# Nanobody substitutions against a phage ABA sandwich domain-containing protein

The target was a phage ABA sandwich domain-containing protein from Pseudomonadota.

Target sequence: MDDRELLELAAKAAGIVVQWKEDGRSFQVVRGLPFTWNPLTDDGDALRLAAGLCLNVLSSEACVVVEDEKGVECIEYFYGPEDYTSGWRRAIVRAAAAIGRAM

Starting nanobody, numbered sequentially rather than by an antibody scheme: EVQLVESGGGVVQPGGSLRLSCAASGFIFSIYPMYWYRQAAGIERELIAAILPGGSAGYVDSVKGRFTISRDNSENTMYLQMNSLRAEDTGLYYCARPDTPNIDYDNEEYDIWGQGTLVTVSS

Co-folded model of the target and the binder:
């Protein structure tokens, strides 16, 4: 599953309308206005996505596990400390996308 | 009781600046997206700017680059900094809160509005 499909499914789960620009940037549309939105690359967007879906984030030195109440579970493995935040964002987005796919 | 009170309107020359405030009470301000609308005489209110709970801001093309929306969640206040004002910016400016903080269920018909603050741009 590529990043665009992940973002569209995650947005579906969150009730977000996504718009894409020609340069590949993704935007949340609220009342017809575009706001930059990418929880794969933006810490705040990822955190708000996880909070809005009531996701549990369980982290260790080796991996992060993101899960919901209904049995969605996504794991990202770390290969060094530089992977921590990107791994968190990716696990959150993958969990949100799994919720969106099931809708 | 939910209340929105706009202030900061006045008379200003073209090219001038004004800062509008929207004081909010009676609800948890920090979780709501908030909106500025304006209404010129004889036309319907139009959305001009929006700010999401995280502080991300959006603008219609006619004000982009001239107006800046912001919020101070600790003071329950939203602001609109208006620079390079033009005659066509004249109108009554309203802040609005959606009926629900959840954008999935958003319906503009049920917005809660302030009383408005008048901005007059004249030479």
């Amino acid at each position: 599953m590529d990043d665009r499909e992940l973002l569209e499914l995650a947005a579906k789960a969150a009730g977000i309308v996504v718009q894409w620009k020609e340069d590949g940037r993704s935007f949340q549309v609220v009342r017809g206005l575009p706001f930059t939105w990418n929880p794969l690359t933006d810490d705040g967007d990822a955190l708000r996505l996880a909070a809005g879906l009531c996701l549990n984030v369980l982290s260790s030195e080796a991996c992060v596990v993101v899960e919901d109440e209904k049995g969605v579970e996504c794991i990202e493995y770390f290969y060094g400390p530089e992977d921590y935040t990107s791994g968190w964002r990716r696990a959150i987005v993958r969990a949100a996308a799994a919720i969106g796919r099931a809708m | 009781e939910v209340q929105l009170v706009e202030s900061g309107g006045g008379v200003v020359q073209p090219g001038g600046s004004l800062r509008l405030s929207c004081a909010a009470s009676g609800f948890i301000f920090s979780i709501y997206p908030m909106y500025w609308y304006r209404q010129a005489a004889g036309i319907e209110r139009e959305l001009i700017a929006a700010i999401l709970p995280g502080g991300s801001a959006g603008y219609v093309d006619s004000v982009k680059g001239r107006f800046t929306i912001s919020r101070d969640n600790s003071e329950n206040t939203m602001y609109l900094q208006m620079n390079s004002l033009r005659a066509e910016d004249t109108g009554l400016y309203y802040c609005a809160r959606p009926d629900t903080p959840n954008i999935d269920y958003d319906n503009e018909e049920y917005d809660i509005w302030g009383q408005g603050t008048l901005v007059t741009v004249s030479s």

All structures and binding effects here were computed, and only experiments could confirm them.

## Gly54Ala and Asp111Pro

In the starting binder, Gly54 in CDR2 grazed target Arg48, and Asp111 in CDR3 formed a salt bridge with target Arg31. Substituting alanine and proline was predicted to be very harmful. No reliable bound arrangement emerged. Proline removes the charge and restricts the backbone, while alanine disfavors some turns open to glycine, so either could have been responsible.

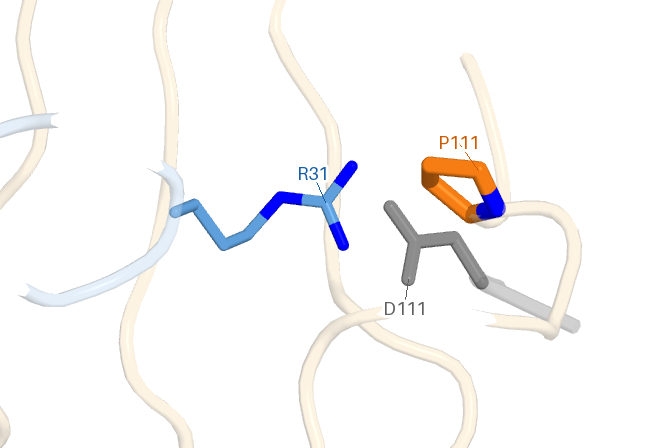
Asp111Pro beside target Arg31, with the old side chain gray, the new one orange and the target blue. Throughout, dashed lines are the polar contacts of just the one model drawn; the text follows the consensus of the predictions, so the two can differ.

## Pro33Tyr and Pro101Tyr

Neither binder proline, at 33 in CDR1 or 101 in CDR3, touched the target consistently. Replacing both with tyrosine was predicted to be harmless but brought no gain, so the starting design remained the running best. Tyr33 hydrogen-bonded to target Gln28 and rested against target Val30, while Tyr101 found no lasting partner. The added contacts left the flat result unexplained.

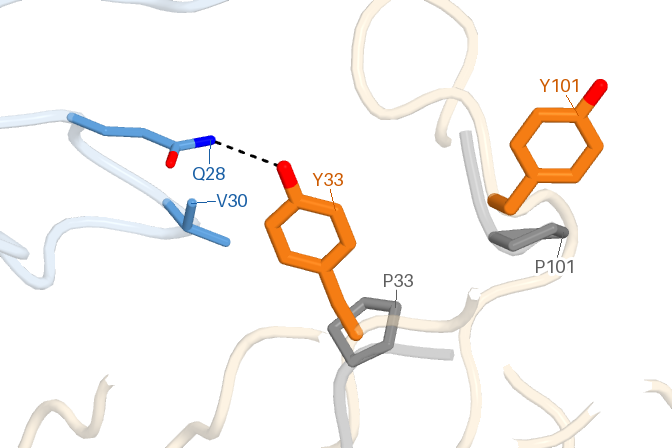
Pro33Tyr and Pro101Tyr, with target Gln28 and Val30.

## Leu52Met and Asp111Tyr

Binder Leu52 in CDR2 lay against target Val30 and Phe35, and binder Asp111 paired with target Arg31. Methionine and tyrosine at these positions were predicted to weaken binding. The variant could not be placed confidently on the target. Losing the carboxylate beside the arginine was a plausible cause, although the more flexible methionine may have contributed.

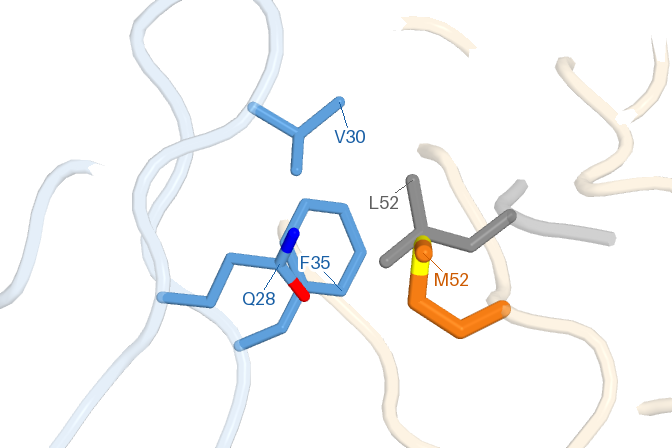
Leu52Met near target Gln28, Val30 and Phe35.

## Pro33Tyr and Gly58Ser

Binder Pro33 had no stable partner, and Gly58 in CDR2 only brushed target Leu33 and Phe35. The two substitutions were predicted to be helpful, and both entered the running best.

Tyr33 again met target Gln28 and Val30. Ser58 settled against target Leu33 and Phe35 and hydrogen-bonded to the backbone of Pro34 between them. Binder Asp104 moved from target Gly15 to Val30 and a salt bridge with Arg31, against which binder Asp106 now also packed. Since Tyr33 had brought no gain alongside Tyr101, serine's small polar side chain probably mattered, though it was never tested alone.

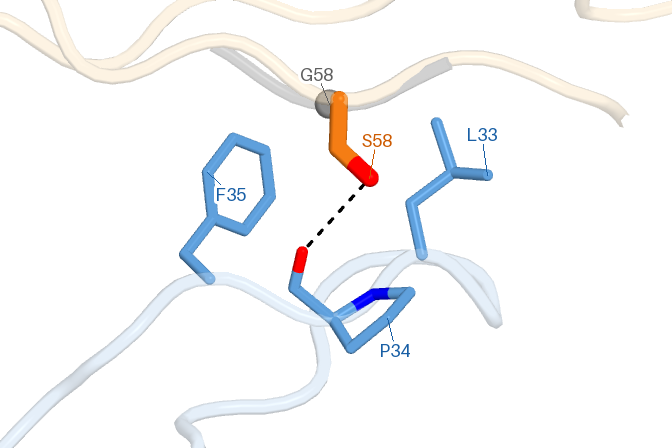
Gly58Ser beside target Leu33, Pro34 and Phe35.

## Asp104Leu and Asp111Tyr

Both binder aspartates formed salt bridges with target Arg31, and Asp104 also touched target Val30. Predicted binding weakened when they became leucine and tyrosine. Leu104 lay against target Ala14 and Gly52, and Tyr111 scarcely reached the arginine. Binder Ile103 picked up target Val30, but binder Tyr33 lost its contacts and framework Tyr37 lost its hydrogen bond to target Arg31. Removing two negative charges apparently unsettled the interface beyond CDR3.

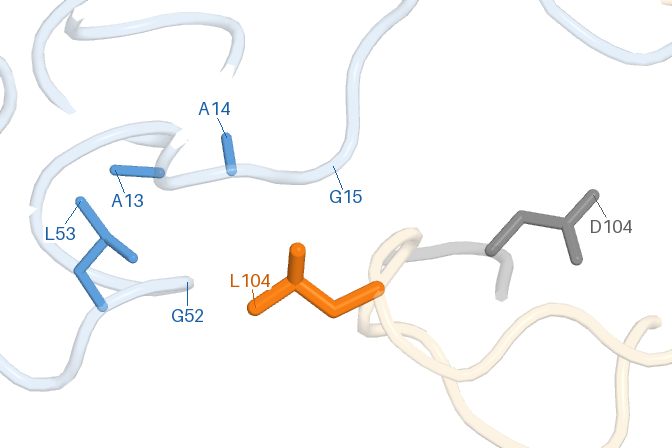
Asp104Leu near target Ala14, Gly15 and Gly52, with the old binder overlaid on the new pose.

## Asp106Glu and Asn107Glu

In the binder's CDR3, Asp106 packed against target Arg31 and formed a salt bridge with it, while Asn107 made only glancing contact. Two glutamates were predicted to leave binding about the same and were not kept. Both merely skimmed the arginine, and binder Asp104 lost contact with target Val30. The salt bridge from 106 seemed dispensable, perhaps because other acidic residues still surrounded the arginine.

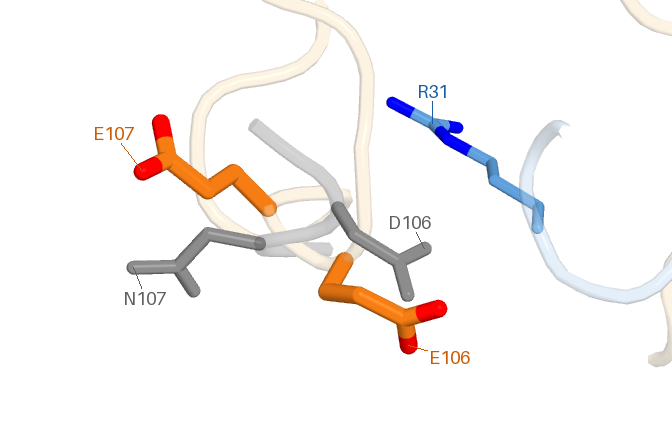
Asp106Glu and Asn107Glu, with target Arg31.

## Tyr59Val and Asp104Gln

Binder Tyr59 in CDR2 grazed target Leu33, while binder Asp104 engaged target Val30 and Arg31. Valine and glutamine were predicted to be harmless, without displacing the running best. Val59 stayed peripheral, and Gln104 gave up the salt bridge for faint contact with target Ala14 and Gly15. Binder Ile103 took up target Val30, possibly compensating, while binder Asp106 stopped packing against the arginine. A charge at 104 appeared optional.

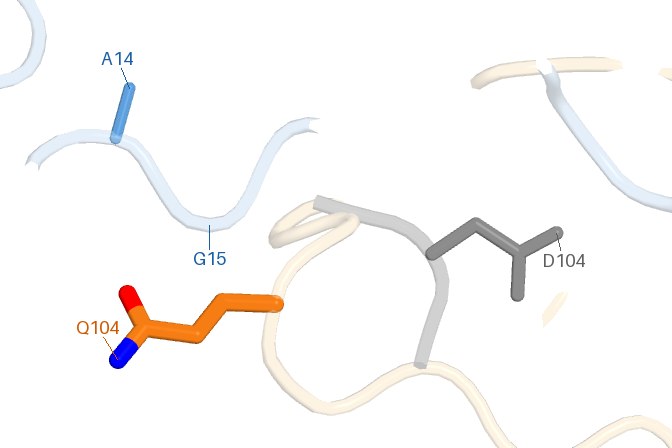
Asp104Gln near target Ala14 and Gly15, with the old binder overlaid on the new pose.

## Tyr33Leu and Leu52Tyr

This variant swapped binder Tyr33, which contacted target Gln28 and Val30, with binder Leu52, which lay against target Phe35. The exchange was predicted to be harmful. Leu33 hardly reached the valine, while Tyr52 kept the phenylalanine contact and took over hydrogen bonding to the glutamine. Binder Tyr35 gained a hydrogen bond to target Arg31, but binder Asp104 and Asp106 lost contacts. Moving the aromatic hydroxyl to CDR2 apparently did not reproduce the earlier fit.

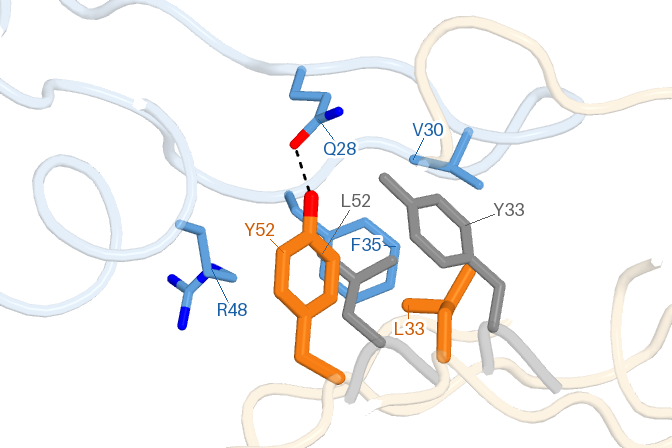
Leu52Tyr and Tyr33Leu, with target Gln28, Val30, Phe35 and Arg48.

## Ala50Trp and Ser56Trp

Two small CDR2 residues faced target Phe35, Ala50 closely and Ser56 loosely. Making both tryptophan was predicted to weaken binding greatly. The variant had no dependable pose. Two bulky indole rings probably exceeded the room along this target strand, although their separate effects were unknown.

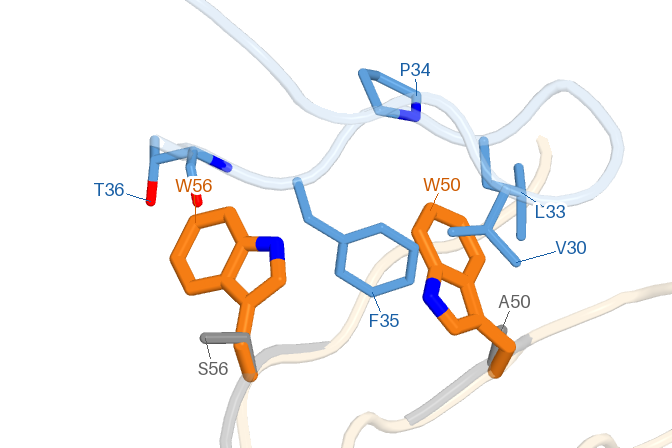
Ala50Trp and Ser56Trp overlaid on the earlier pose, near target Val30 and Leu33 through Thr36.

## Leu52Thr and Ser58Ala

Binder Leu52 touched target Phe35, and binder Ser58 sat against target Leu33 and Phe35 while bonding to the Pro34 backbone. With threonine and alanine, binding was predicted to weaken. Both preserved the packing, but alanine had no hydroxyl for the hydrogen bond. That loss was a likely contributor, alongside binder Asp104 and Asp106 giving up contacts around target Arg31.

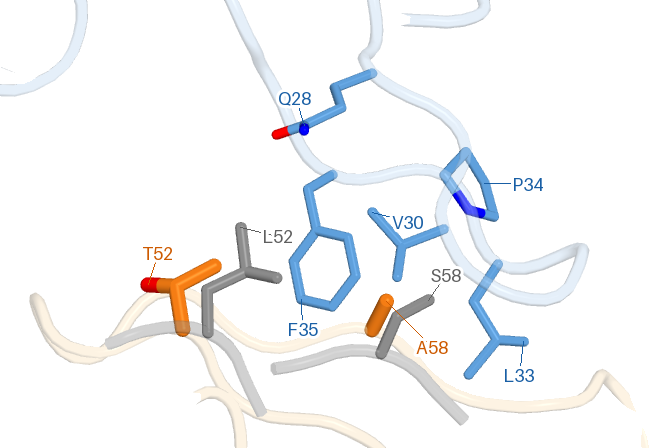
Ser58Ala and Leu52Thr, with target Leu33, Pro34 and Phe35.

## Leu52Glu and Pro98Gln

Binder Leu52 rested on target Phe35, and Pro98 in CDR3 lightly touched target Arg31. The glutamate and glutamine pair was predicted to be harmful. The contacts were unchanged and offered no explanation. Placing a carboxylate against a nonpolar ring, or losing proline's restraint on the loop, may have carried a cost.

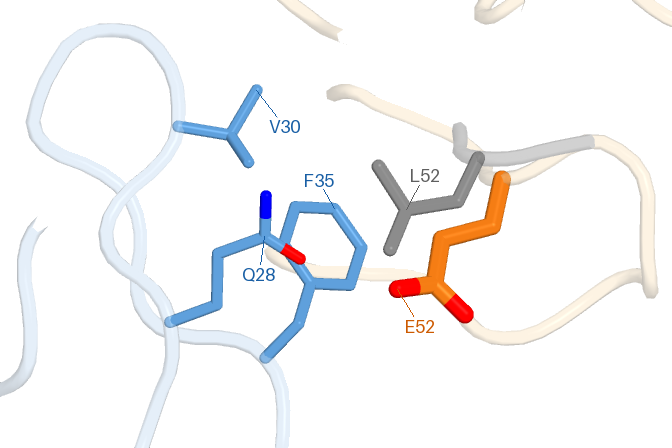
Leu52Glu near target Gln28, Val30 and Phe35.

## Ser58Val and Asn107Asp

Binder Ser58 hydrogen-bonded to the backbone of target Pro34, while binder Asn107 lay at the fringe of target Arg31. A large loss of binding was predicted for valine and aspartate. No convincing complex formed in the model. Valine is branched and lacks a hydroxyl, so it may have crowded the strand while removing the bond, though a cost from Asp107 could not be excluded.

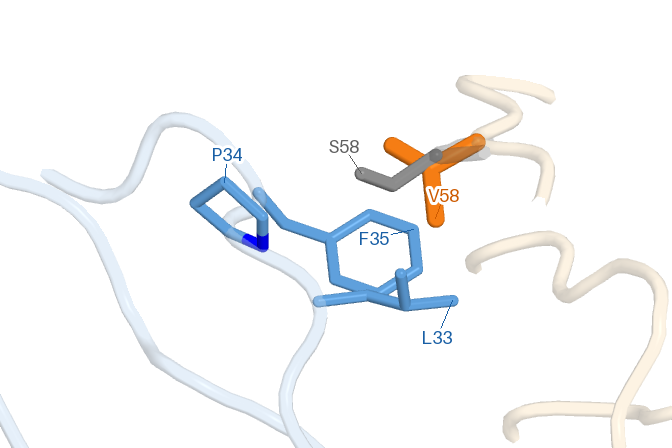
Ser58Val beside target Leu33, Pro34 and Phe35.

## Tyr35Glu and Leu52Asp

Tyr35 in the binder's CDR1 covered target Val30 and Arg31, and binder Leu52 met target Phe35. Turning both into acids was predicted to be severely harmful, and the binding pose became uncertain. Despite the nearby arginine, negative charge was probably a poor replacement for side chains covering nonpolar surface.

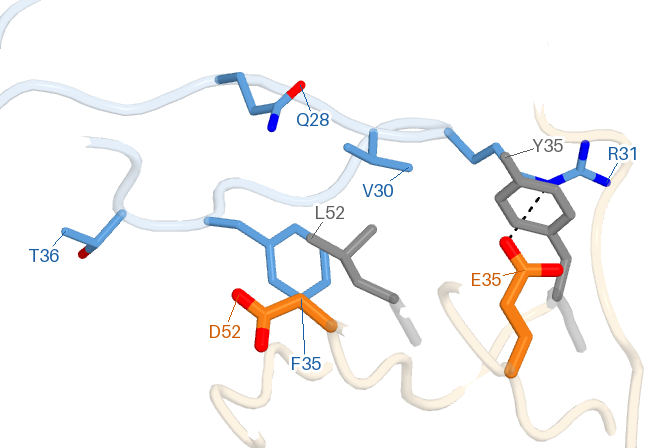
Tyr35Glu and Leu52Asp, with target Val30, Arg31 and Phe35.

## Ser56Glu and Asn102Val

Binder Ser56 only skimmed target Phe35, and Asn102 in CDR3 had no regular contact. These substitutions were predicted to strengthen binding and joined the running best.

Glu56 packed along target Phe35 and Thr36, hydrogen-bonding to both the backbone and side chain of the threonine. Val102 lay against target Arg48. Glutamate's length probably brought polar partners within reach, while valine added nonpolar contact with a helix. Either or both could have produced the gain.

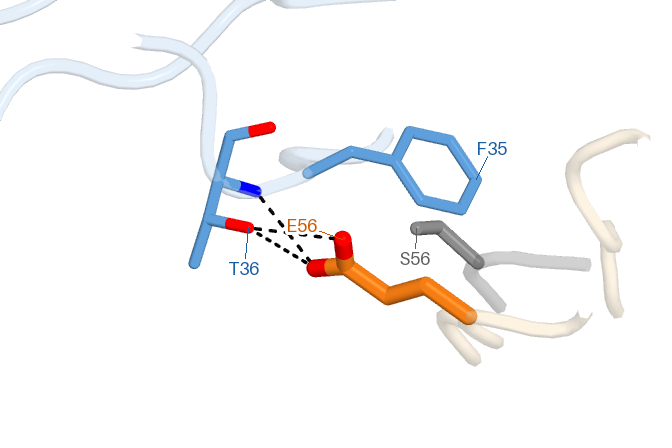
Ser56Glu beside target Phe35 and Thr36.

## Tyr105Leu and Asp111Glu

Tyr105 in the binder's CDR3 lay over target Gly15, and binder Asp111 paired with target Arg31. Leucine and glutamate were predicted to be harmful together. Glu111 retained the salt bridge and added packing against the arginine, but Leu105 only brushed that residue and binder Asp106 no longer packed against it. With charge preserved, the cost may have come from losing the flat ring or accommodating a longer acid.

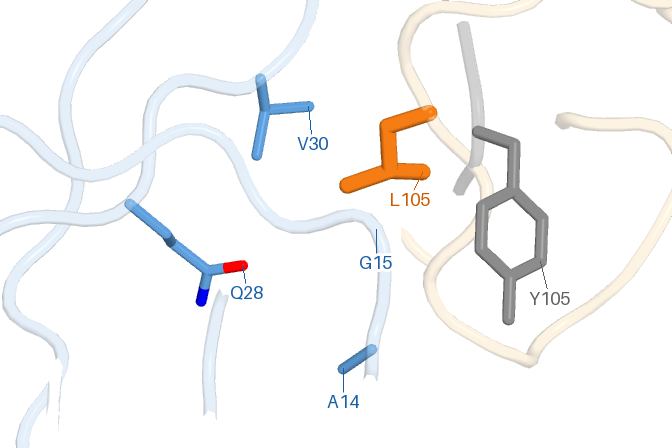
Tyr105Leu near target Ala14, Gly15, Gln28 and Val30.

## Tyr35Gln and Leu52Trp

Binder Tyr35 contacted target Val30 and Arg31, and binder Leu52 contacted target Phe35. The prediction for glutamine and tryptophan was weaker binding. Gln35 hydrogen-bonded to the arginine, and Trp52 spread across target Gln28, Val30, Phe35 and Arg48. However, binder Tyr33 lost its hydrogen bond, and binder Asp104 lost its packing and salt bridge. The new contacts may have displaced more useful ones.

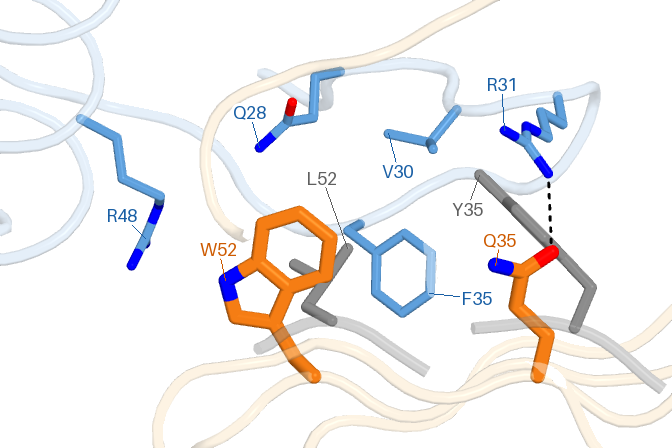
Leu52Trp and Tyr35Gln, with target Gln28, Val30, Arg31, Phe35 and Arg48.

## Tyr33Thr and Ser58Phe

Binder Tyr33 and Ser58 each combined packing with a hydrogen bond, to target Gln28 and the target Pro34 backbone respectively. Threonine and phenylalanine were predicted to weaken binding sharply. No trustworthy pose remained. Threonine was probably too short to replace tyrosine, and phenylalanine too large for serine's place against the strand.

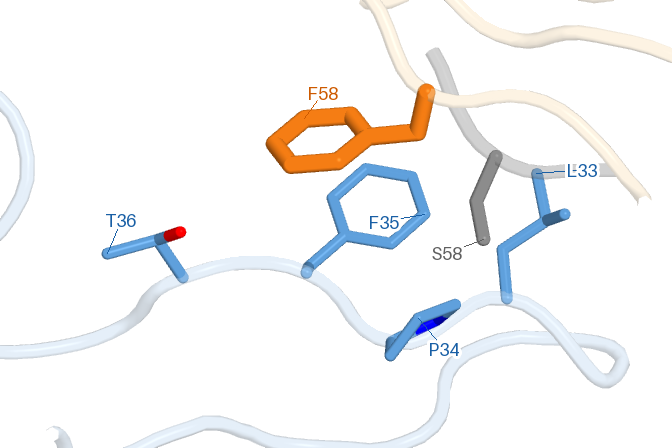
Ser58Phe beside target Leu33, Pro34, Phe35 and Thr36.

## Leu52Ser and Tyr110Asp

Binder Leu52 leaned on target Phe35, while Tyr110 in CDR3 made no sustained contact. Serine and aspartate were predicted to be helpful, and the running best took both.

Ser52 still touched target Phe35, which binder Tyr33 now reached too. Binder Val102 shifted from target Arg48 to Gly52, and binder Asp106 lost its packing against target Arg31. Asp110 had no steady partner. Serine may have made room for Tyr33, or the added charge may have suited the target's arginines from a distance. The variant did not separate these possibilities.

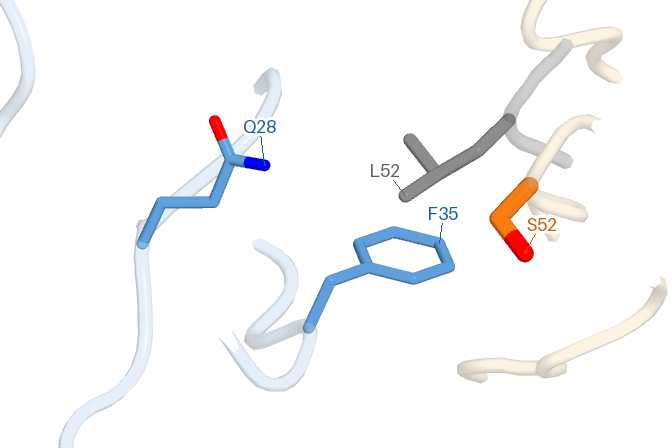
Leu52Ser near target Gln28 and Phe35.

## Tyr33Val and Pro53Val

Binder Tyr33 now engaged target Gln28, Val30 and Phe35, while Pro53 in CDR2 grazed target Arg48. Valine at both positions was predicted to weaken binding. Val33 held none of the tyrosine's contacts, and Val53 remained marginal. Binder Val102 and Asp106 regained packing against target Arg48 and Arg31 respectively, apparently too little to offset the missing ring or the altered CDR2 backbone.

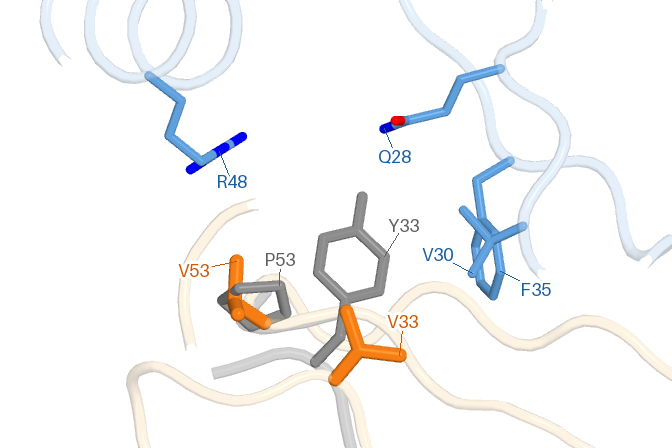
Tyr33Val and Pro53Val, with target Gln28, Val30, Phe35 and Arg48.

## Pro33Tyr, Leu52Ser, Ser56Glu, Gly58Ser, Asn102Val and Tyr110Asp together

The best design overall carried these six substitutions. It was predicted to bind far better than the starting nanobody, with moderate confidence in the modelled interface.

Final sequence: EVQLVESGGGVVQPGGSLRLSCAASGFIFSIYYMYWYRQAAGIERELIAAISPGGEASYVDSVKGRFTISRDNSENTMYLQMNSLRAEDTGLYYCARPDTPVIDYDNEEDDIWGQGTLVTVSS

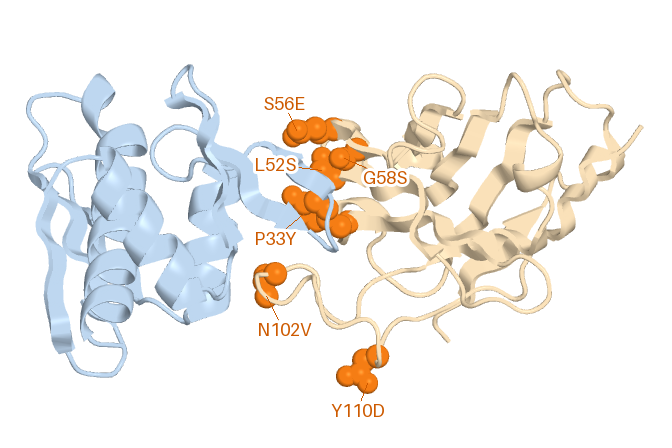
The whole final complex, with the target pale blue, the binder pale orange and side chains that differ from the start as orange spheres.

## What this target wants from a binder

The predictions favored close coverage of the target strands from Gln28 to Thr36, using side chains that both pack and hydrogen-bond. On the binder, that meant tyrosine at 33 for target Gln28, Val30 and Phe35, glutamate at 56 for target Thr36, and serine at 58 for the target Pro34 backbone. Small binder residues at 50 and 52 accommodated target Phe35, while binder Tyr35 and framework Leu47 covered target Val30 and Leu33 respectively.

Around target Arg31, they favored aromatic and acidic partners. Binder Tyr35 and Glu108 supplied packing, Tyr37 a hydrogen bond and Asp111 a salt bridge, whereas salt bridges from binder positions 104 and 106 appeared dispensable. In the final model, binder Tyr105 and Asp106 also made hydrogen bonds with the arginine, and Tyr105 lay against target Gln28 and Val30. Nonpolar binder Val102 and Ile103 met the helical surface around target Gly52 and Ala14.

Because substitutions came in pairs, the cautions for single positions are inferences. The predictions disfavored losing the binder's tyrosines at 33, 35 or 105, the acid at 111 or the small hydroxyl side chain at 58. They also disfavored tryptophans at 50 and 56 together, and bulky or acidic residues at 52, even where those made more contacts.